The target is the chemotaxis protein CheW from Caulobacter.

Target sequence: MSARDYVTLRVGGHLFGLDALVVHDVFYPRNITPVPLAPPEIIGVLNLRGRIVTAVCARARLAMKPRDPAARPAKAVGLELGGDHYGLVVDEVESVVKLDPVDLIPPPDNLPVRWAEIIPGVFRLPEGLLVVLDASKLITGGAGHYGAAA

Starting minibinder: NEEEDAEEDEKELEKLLEKLEKKADKDENLSEEEKEKFKKIAKKFLKKFKKLPPRRKKRVLKHLIDSVKDNGEESEDGLKDIGINMILLMRQ

Predicted starting complex, target first:
């Protein structure tokens, strides 16, 4: 396996990585319309330059507390999974780094059990751990999930 | 024609990148290392852009312009986000 690019982002103070192959862009999620009866992690839908995007809360998927309303505006990472468009709402997006998947190691035992279901592994970096997220499992919760817009 | 449109798109990109680099030089929230990283990304982006087919140049340029409007004018992280989007566009 050759090196891959990872988009790095912050959620609840932790550093996460997504394989850049599924990431289209970074944007500010604005004008989100709630979807009635949607699961709690679905913030709603928004129109991004003519596309309907389902906004998914990373904090909710990771069983974290909601963002402080006084904090800086949230960012979103645009994803395409199975032909559907999602915006993963995160606290910050930091950079793109190139890492070799051969260096991915199992998550340490001290991570929440809930994260283990959606974390294939971590990278040890000089500045700390980069926790890799499986985008598909993060968005769908491990089952077929429709993020269809209203 | 397509060749004239592609030349205009290249000039428009060059002007946009020059504007963004000047903005980076004046940004008090960016370190010198971050400013140089942005300039290296912009240089690589322009180089790859010049090799694109004319129709794809138009689409890529529009995507970058939209990214600048969404991210670049109001926030401390705007230039970093634009740099990330340039990297993502280069992969596509």
């Amino acid at each position: 396996m050759s090196a891959r690019d990872y988009v790095t982002l912050r959620v609840g103070g932790h550093l996460f990585g997504l394989d850049a192959l599924v990431v289209h862009d970074v944007f500010y999620p604005r004008n989100i319309t709630p979807v009635p009866l949607a699961p709690p992690e679905i913030i709603g839908v928004l129109n991004l330059r003519g596309r309907i995007v389902t906004a998914v809360c990373a904090r909710a998927r990771l069983a974290m507390k909601p963002r402080d309303p006084a904090a800086r505006p949230a960012k979103a990472v645009g994803l395409e999974l199975g032909g559907d468009h999602y915006g993963l709402v995160v606290d910050e997006v930091e950079s793109v780094v190139k890492l070799d998947p051969v260096d991915l190691i199992p998550p340490p035992d001290n991570l929440p059990v809930r994260w283990a279901e959606i974390i294939p592994g971590v990278f040890r970096l000089p500045e700390g751990l980069l926790v890799v997220l499986d985008a598909s499992k993060l968005i769908t919760g491990g089952a077929g999930h429709y993020g269809a817009a209203a | 024609n397509e060749e004239e449109d592609a030349e205009e798109d290249e000039k428009e990109l060059e002007k946009l990148l020059e504007k963004l680099e000047k903005k980076a030089d004046k940004d008090e929230n960016l370190s010198e290392e971050e400013k140089e990283k942005f300039k290296k990304i912009a240089k690589k982006f322009l180089k790859k852009f010049k090799k694109l087919p004319p129709r794809r140049k138009k689409r890529v340029l529009k995507h970058l312009i939209d990214s600048v409007k969404d991210n670049g004018e109001e926030s401390e992280d705007g230039l970093k986000d634009i740099g990330i989007n340039m990297i993502l566009l280069m992969r596509q």

All structures and binding outcomes here are computer predictions, and none has been measured.

## Step 1: D66H

Swapping the binder's D66 for histidine leaves predicted affinity about the same. Aspartate at this helix 3 position forms a salt bridge with the target's R49, while histidine only rests against it. Nearby, the binder's D70 trades its own bridge to R49 for one to the target's R30 and a hydrogen bond to the Y28 backbone, which may compensate. The starting design remains the reference.

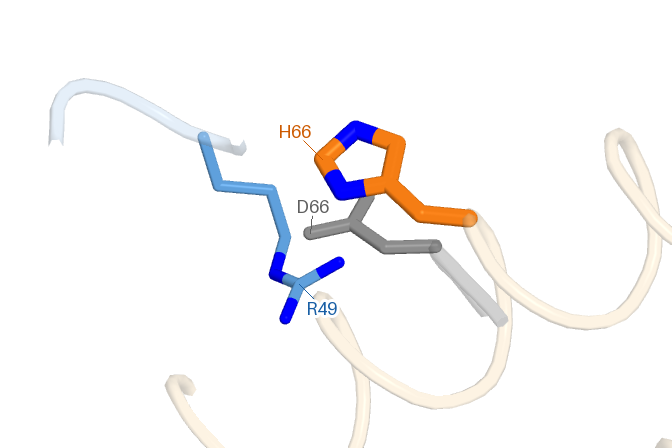
D66H beside the target's R49, with the old side chain in gray, the new one in orange and target residues in blue. Throughout, dashed lines are the polar contacts of just the one model drawn; the discussion ignores those that don't recur across predictions.

## Step 2: D70E

D70E, also in helix 3, makes no appreciable difference to predicted binding and is not kept. The longer acid still pairs with the target's R49 and adds a backbone hydrogen bond with R30, but the binder's D66 loses its salt bridge to R49. The contacts seem to be reshuffled without net gain.

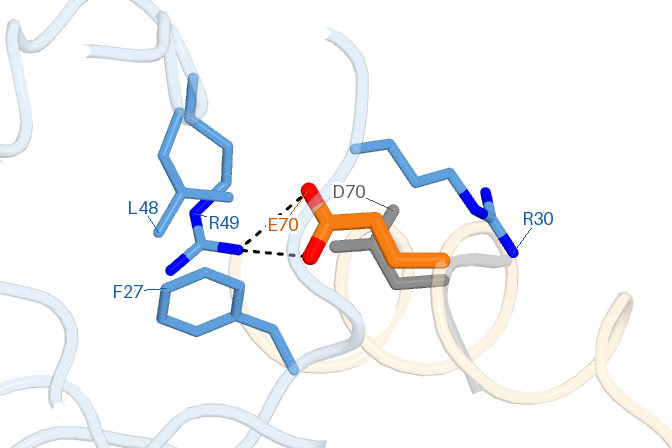
D70E with the target's F27, R30, L48 and R49.

## Step 3: E76D, I84N, L88N

With E76D, I84N and L88N in helix 4, predicted affinity decreases sharply, and the swaps are dropped. No reliable bound arrangement emerges. In the reference, E76 only grazes the target's R72, whereas I84 lies against its S95 and V96, and L88 against its V23 and D25. Putting polar amides into this largely nonpolar packing is the likely problem, though the swaps are not tested separately.

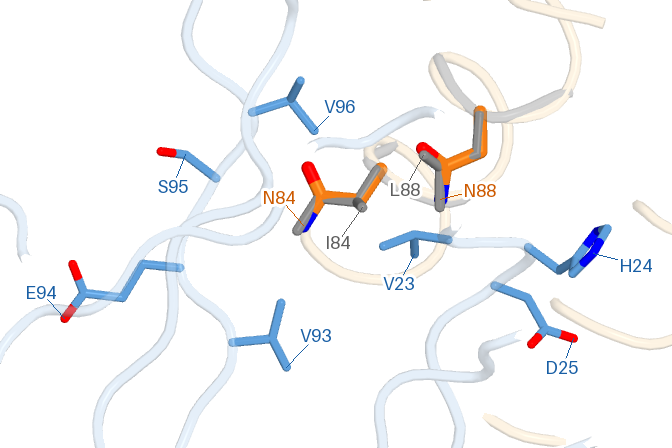
I84N and L88N, laid onto the earlier design's pose, with the target's V23 to D25 and V93 to V96.

## Step 4: D66Q, S75V, R91F

Together, D66Q, S75V and R91F are expected to hurt binding, so the reference stands. Each keeps its packing but gives up a polar interaction with the target. Q66 loses the salt bridge to R49, V75 in the loop loses the hydrogen bond to Y28, and F91 in helix 4 reaches L21 but cannot pair with D5. Since step 1 tolerates losing the charge at 66, I suspect the other swaps more.

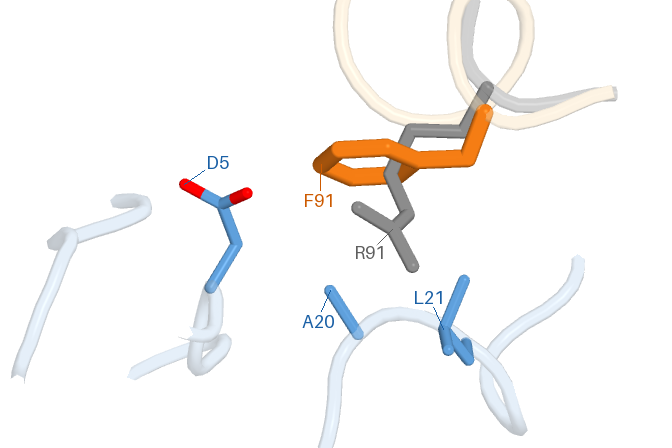
R91F with the target's D5, A20 and L21.

## Step 5: D70N, I87V, L88V

Predicted affinity holds steady under D70N, I87V and L88V, and none is carried forward from this step. N70 leaves the target's R49 to pack on F27 and make backbone hydrogen bonds with Y28 and R30. In helix 4, V87 still touches the target's V96, while V88 keeps V23 but loses D25. The binder's H63 gains hydrogen bonds to D25 and R49, and its D66 loses the salt bridge. Gains on helix 3 may offset thinner packing on helix 4.

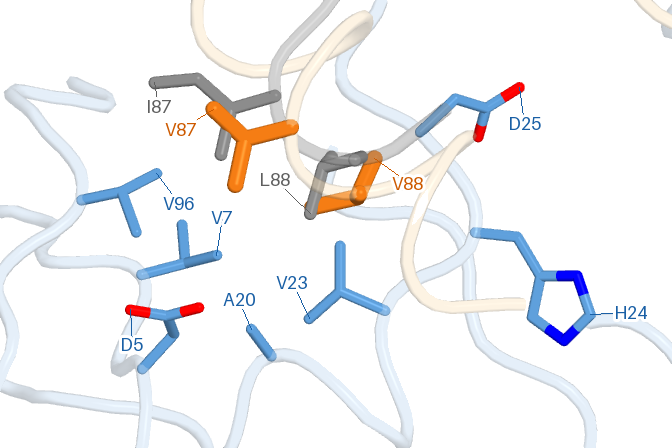
L88V and I87V with the target's D5, V7, A20, V23, H24, D25 and V96.

## Step 6: D77G, N85Y, Q92K

D77G, N85Y and Q92K bring a large decrease in predicted affinity and are discarded. The model cannot place this variant with confidence, so only the old contacts are informative. D77 forms salt bridges with the target's R72 and K75, N85 hydrogen-bonds to its V26 backbone, and Q92 to its H24 backbone. Any of these could matter, and glycine may also weaken helix 4.

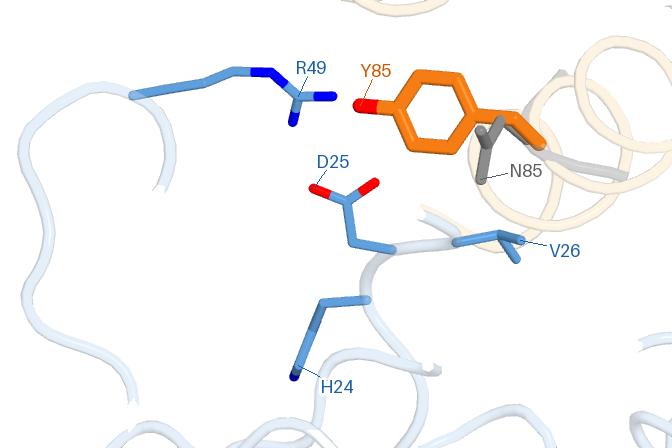
N85Y with the target's H24, D25, V26 and R49.

## Step 7: N85Y

On its own, N85Y is expected to hurt badly, and it is rejected. Again there is no trustworthy complex. The binder's N85 sits against the target's D25 and bonds to the backbone of V26, in a strand. An asparagine amide is well suited to satisfying exposed backbone groups, and tyrosine probably neither fits the space nor reproduces that bond. This swap would suffice to explain step 6.

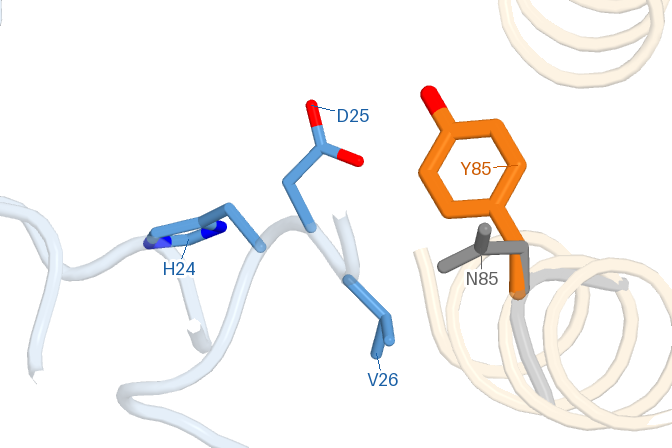
N85Y with the target's H24, D25 and V26.

## Step 8: L88F

Predicted affinity decreases with L88F, so leucine stays. The ring touches more of the target, adding V7, H24 and V26 to leucine's V23 and D25. However, the binder's N85 no longer packs on D25 and D66 loses its salt bridge, although H63 gains a hydrogen bond to D25. The extra bulk may disturb the fit of its neighbours: more contact need not mean a better interface.

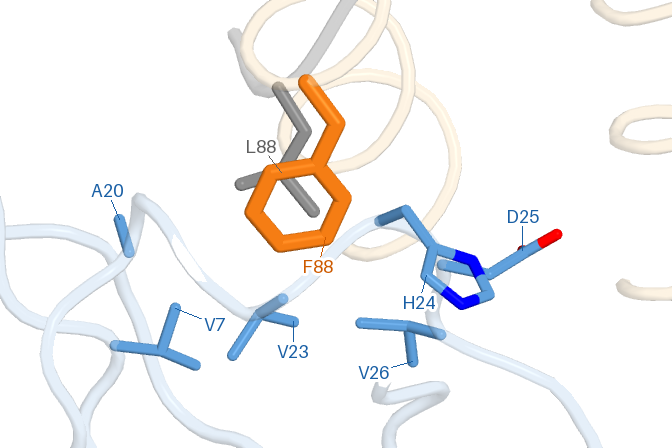
L88F with the target's V7, A20 and V23 to V26.

## Step 9: D70L, N85Y

Pairing D70L with N85Y lowers predicted affinity steeply, and neither is kept. No dependable pose is found. Leucine cannot make the salt bridge from position 70 to the target's R49, but N85Y is already this damaging alone, so we learn little about D70L.

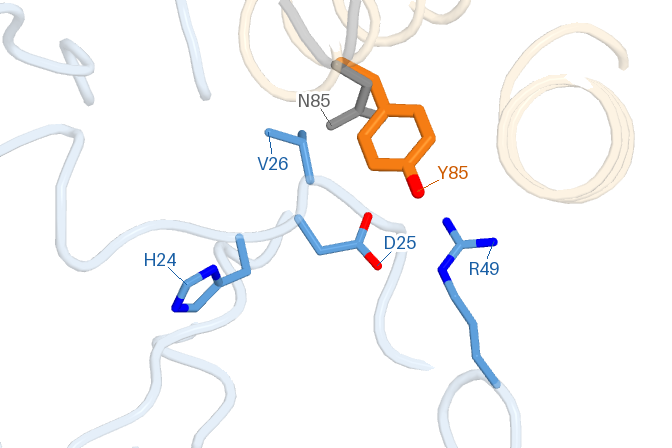
N85Y with the target's H24, D25, V26 and R49.

## Step 10: D77T, L88F

The combination of D77T and L88F is expected to hurt, leaving the reference unchanged. Threonine replaces the salt bridges to the target's R72 and K75 with a hydrogen bond to K75, and F88 spreads over the same residues as in step 8. The outcome resembles that of L88F alone, so the cost of losing the charge at 77 is unclear.

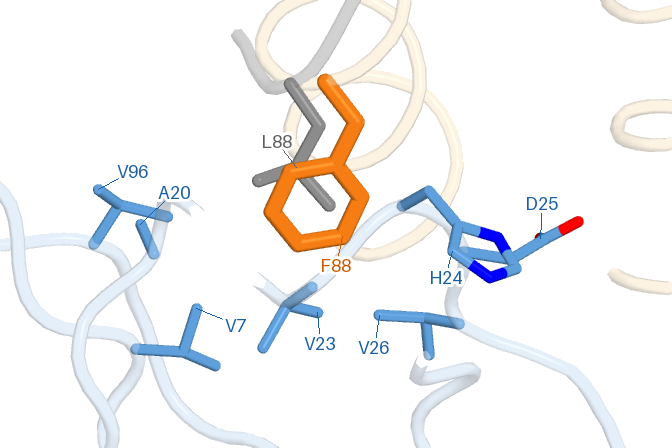
L88F with the target's V7, A20, V23 to V26 and V96.

## Step 11: H63N, D70N

With H63N and D70N, predicted affinity increases, and this design becomes the reference. H63 only brushes the target's D25 and R49, and N63 makes no lasting contact. As in step 5, N70 exchanges the R49 salt bridge for packing on F27 and backbone hydrogen bonds with Y28 and R30. The binder's D81 also gains packing on the target's K75. The new contacts point to N70, although neither swap is isolated.

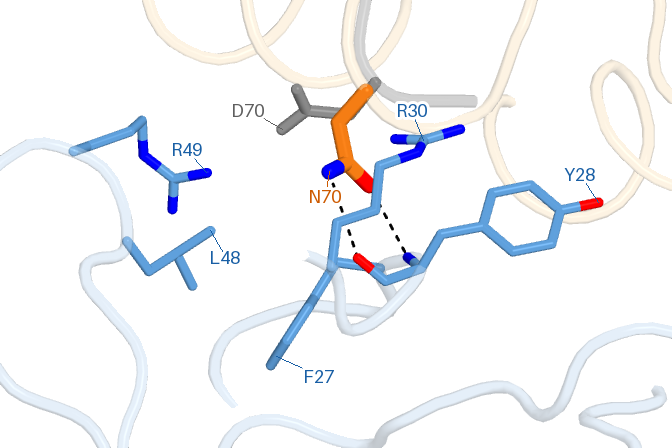
D70N with the target's F27, Y28, R30, L48 and R49.

## Step 12: N71L

N71L is expected to help, and it joins the reference. Asparagine at this helix 3 position hydrogen-bonds to the target's V26 backbone, whereas leucine lies against F27 and Y28. Covering these aromatic residues apparently outweighs both the lost bond and a new, close approach between the binder's D77 and the target's like-charged E92.

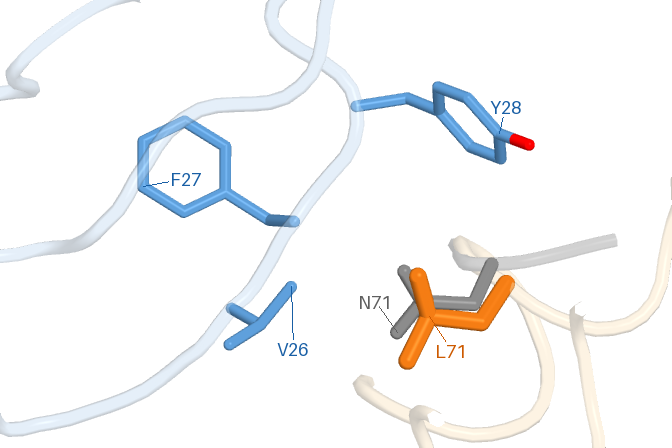
N71L with the target's V26, F27 and Y28.

## Step 13: A24V, D27N, N63H

Predicted affinity increases when A24V, D27N and N63H are made together, and all are carried forward. The binder's positions 24, in helix 1, and 27, in a loop, have no persistent target contact before or after. Where N63 hardly reaches the target's R49, the restored histidine packs on and hydrogen-bonds to both D25 and R49. The D77 clash of charges with the target's E92 disappears, as does the packing of D81 on K75. Histidine, now better seated than at the start, is the plausible contributor, but the distant swaps could act indirectly.

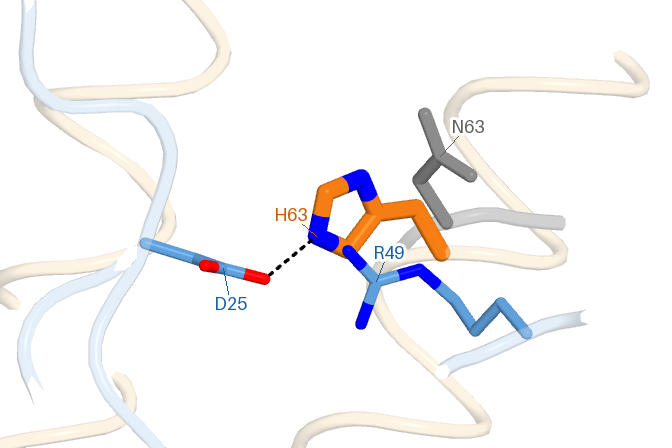
N63H with the target's D25 and R49.

## Step 14: H63R, R91K, Q92M

H63R, R91K and Q92M leave predicted affinity essentially level and are not adopted. R63 forms a salt bridge with the target's D25 but brings positive charge close to R49. K91 preserves the bridge to the target's D5 while approaching its K98, another like charge. M92 packs on the target's H24 instead of bonding to its backbone. These trades may roughly cancel.

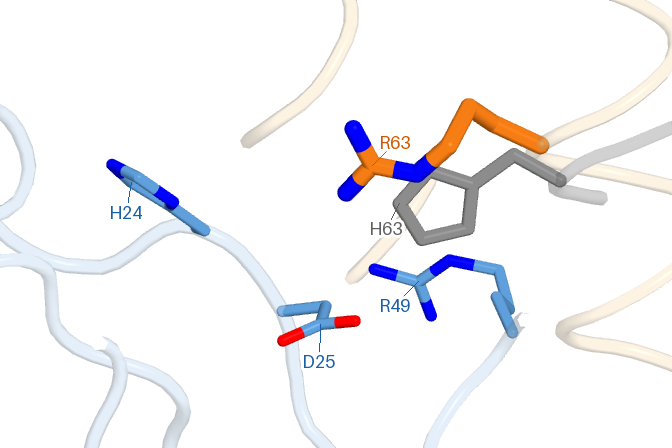
H63R with the target's H24, D25 and R49.

## Step 15: H63D, I84L, N85I

Under H63D, I84L and N85I, predicted affinity decreases greatly, and the reference is retained. D63 loses the hydrogen bonds to the target's D25 and R49, and L84 shifts from S95 toward V26 while keeping V96. I85 still packs on D25 and V26 but cannot bond to the backbone through its side chain. That loss fits the tyrosine results, though the blame may be shared.

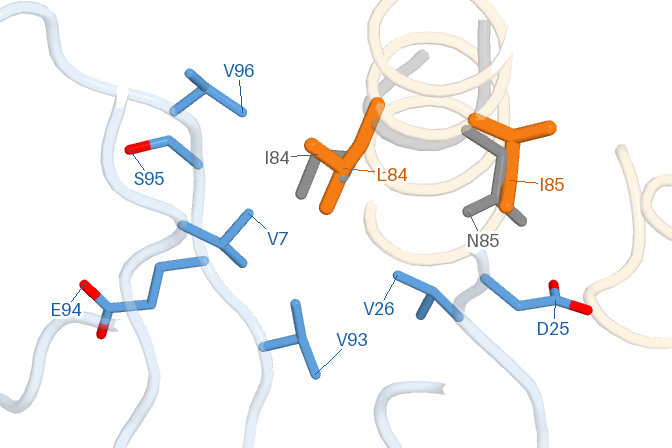
I84L and N85I with the target's V7, D25, V26 and V93 to V96.

## What CheW asks of a binder

The best design is that of step 13, which differs from the start by A24V, D27N, D70N and N71L. It has a confidently modelled interface and much higher predicted affinity.

Final sequence: NEEEDAEEDEKELEKLLEKLEKKVDKNENLSEEEKEKFKKIAKKFLKKFKKLPPRRKKRVLKHLIDSVKNLGEESEDGLKDIGINMILLMRQ

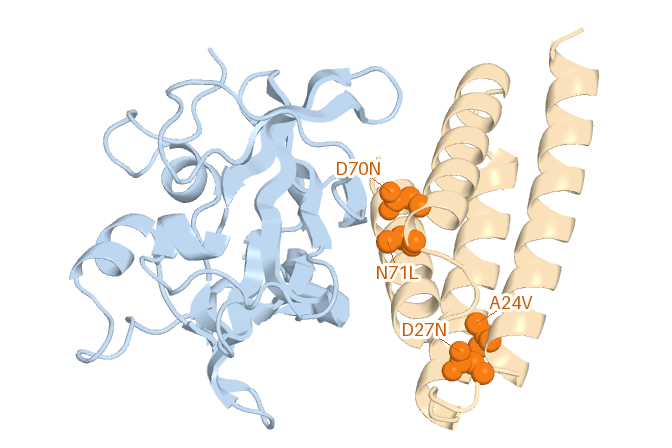
The final complex, with the target in pale blue, the binder in pale orange and side chains that differ from the start as orange spheres.

The predictions favor a binder whose helices 3 and 4 cover the target from V23 to R30. On helix 3, they favor leucine at 71 against the target's F27 and Y28 and, less certainly, asparagine at 70 for backbone hydrogen bonds and histidine at 63 between D25 and R49. A negative charge at binder position 66 appears dispensable.

On helix 4, they favor keeping N85 bonded to the target's V26 backbone, with medium-sized aliphatic side chains at 84, 87 and 88 over its V96 and V23. The best design also retains complementary charges, with binder D77, D81 and R91 facing target R72, K75 and D5, though their separate contributions are untested. The clearest things to avoid are tyrosine at 85 and phenylalanine at 88. Isoleucine at 85 and polar residues at 84 and 88 are also suspect, but appear only alongside other swaps.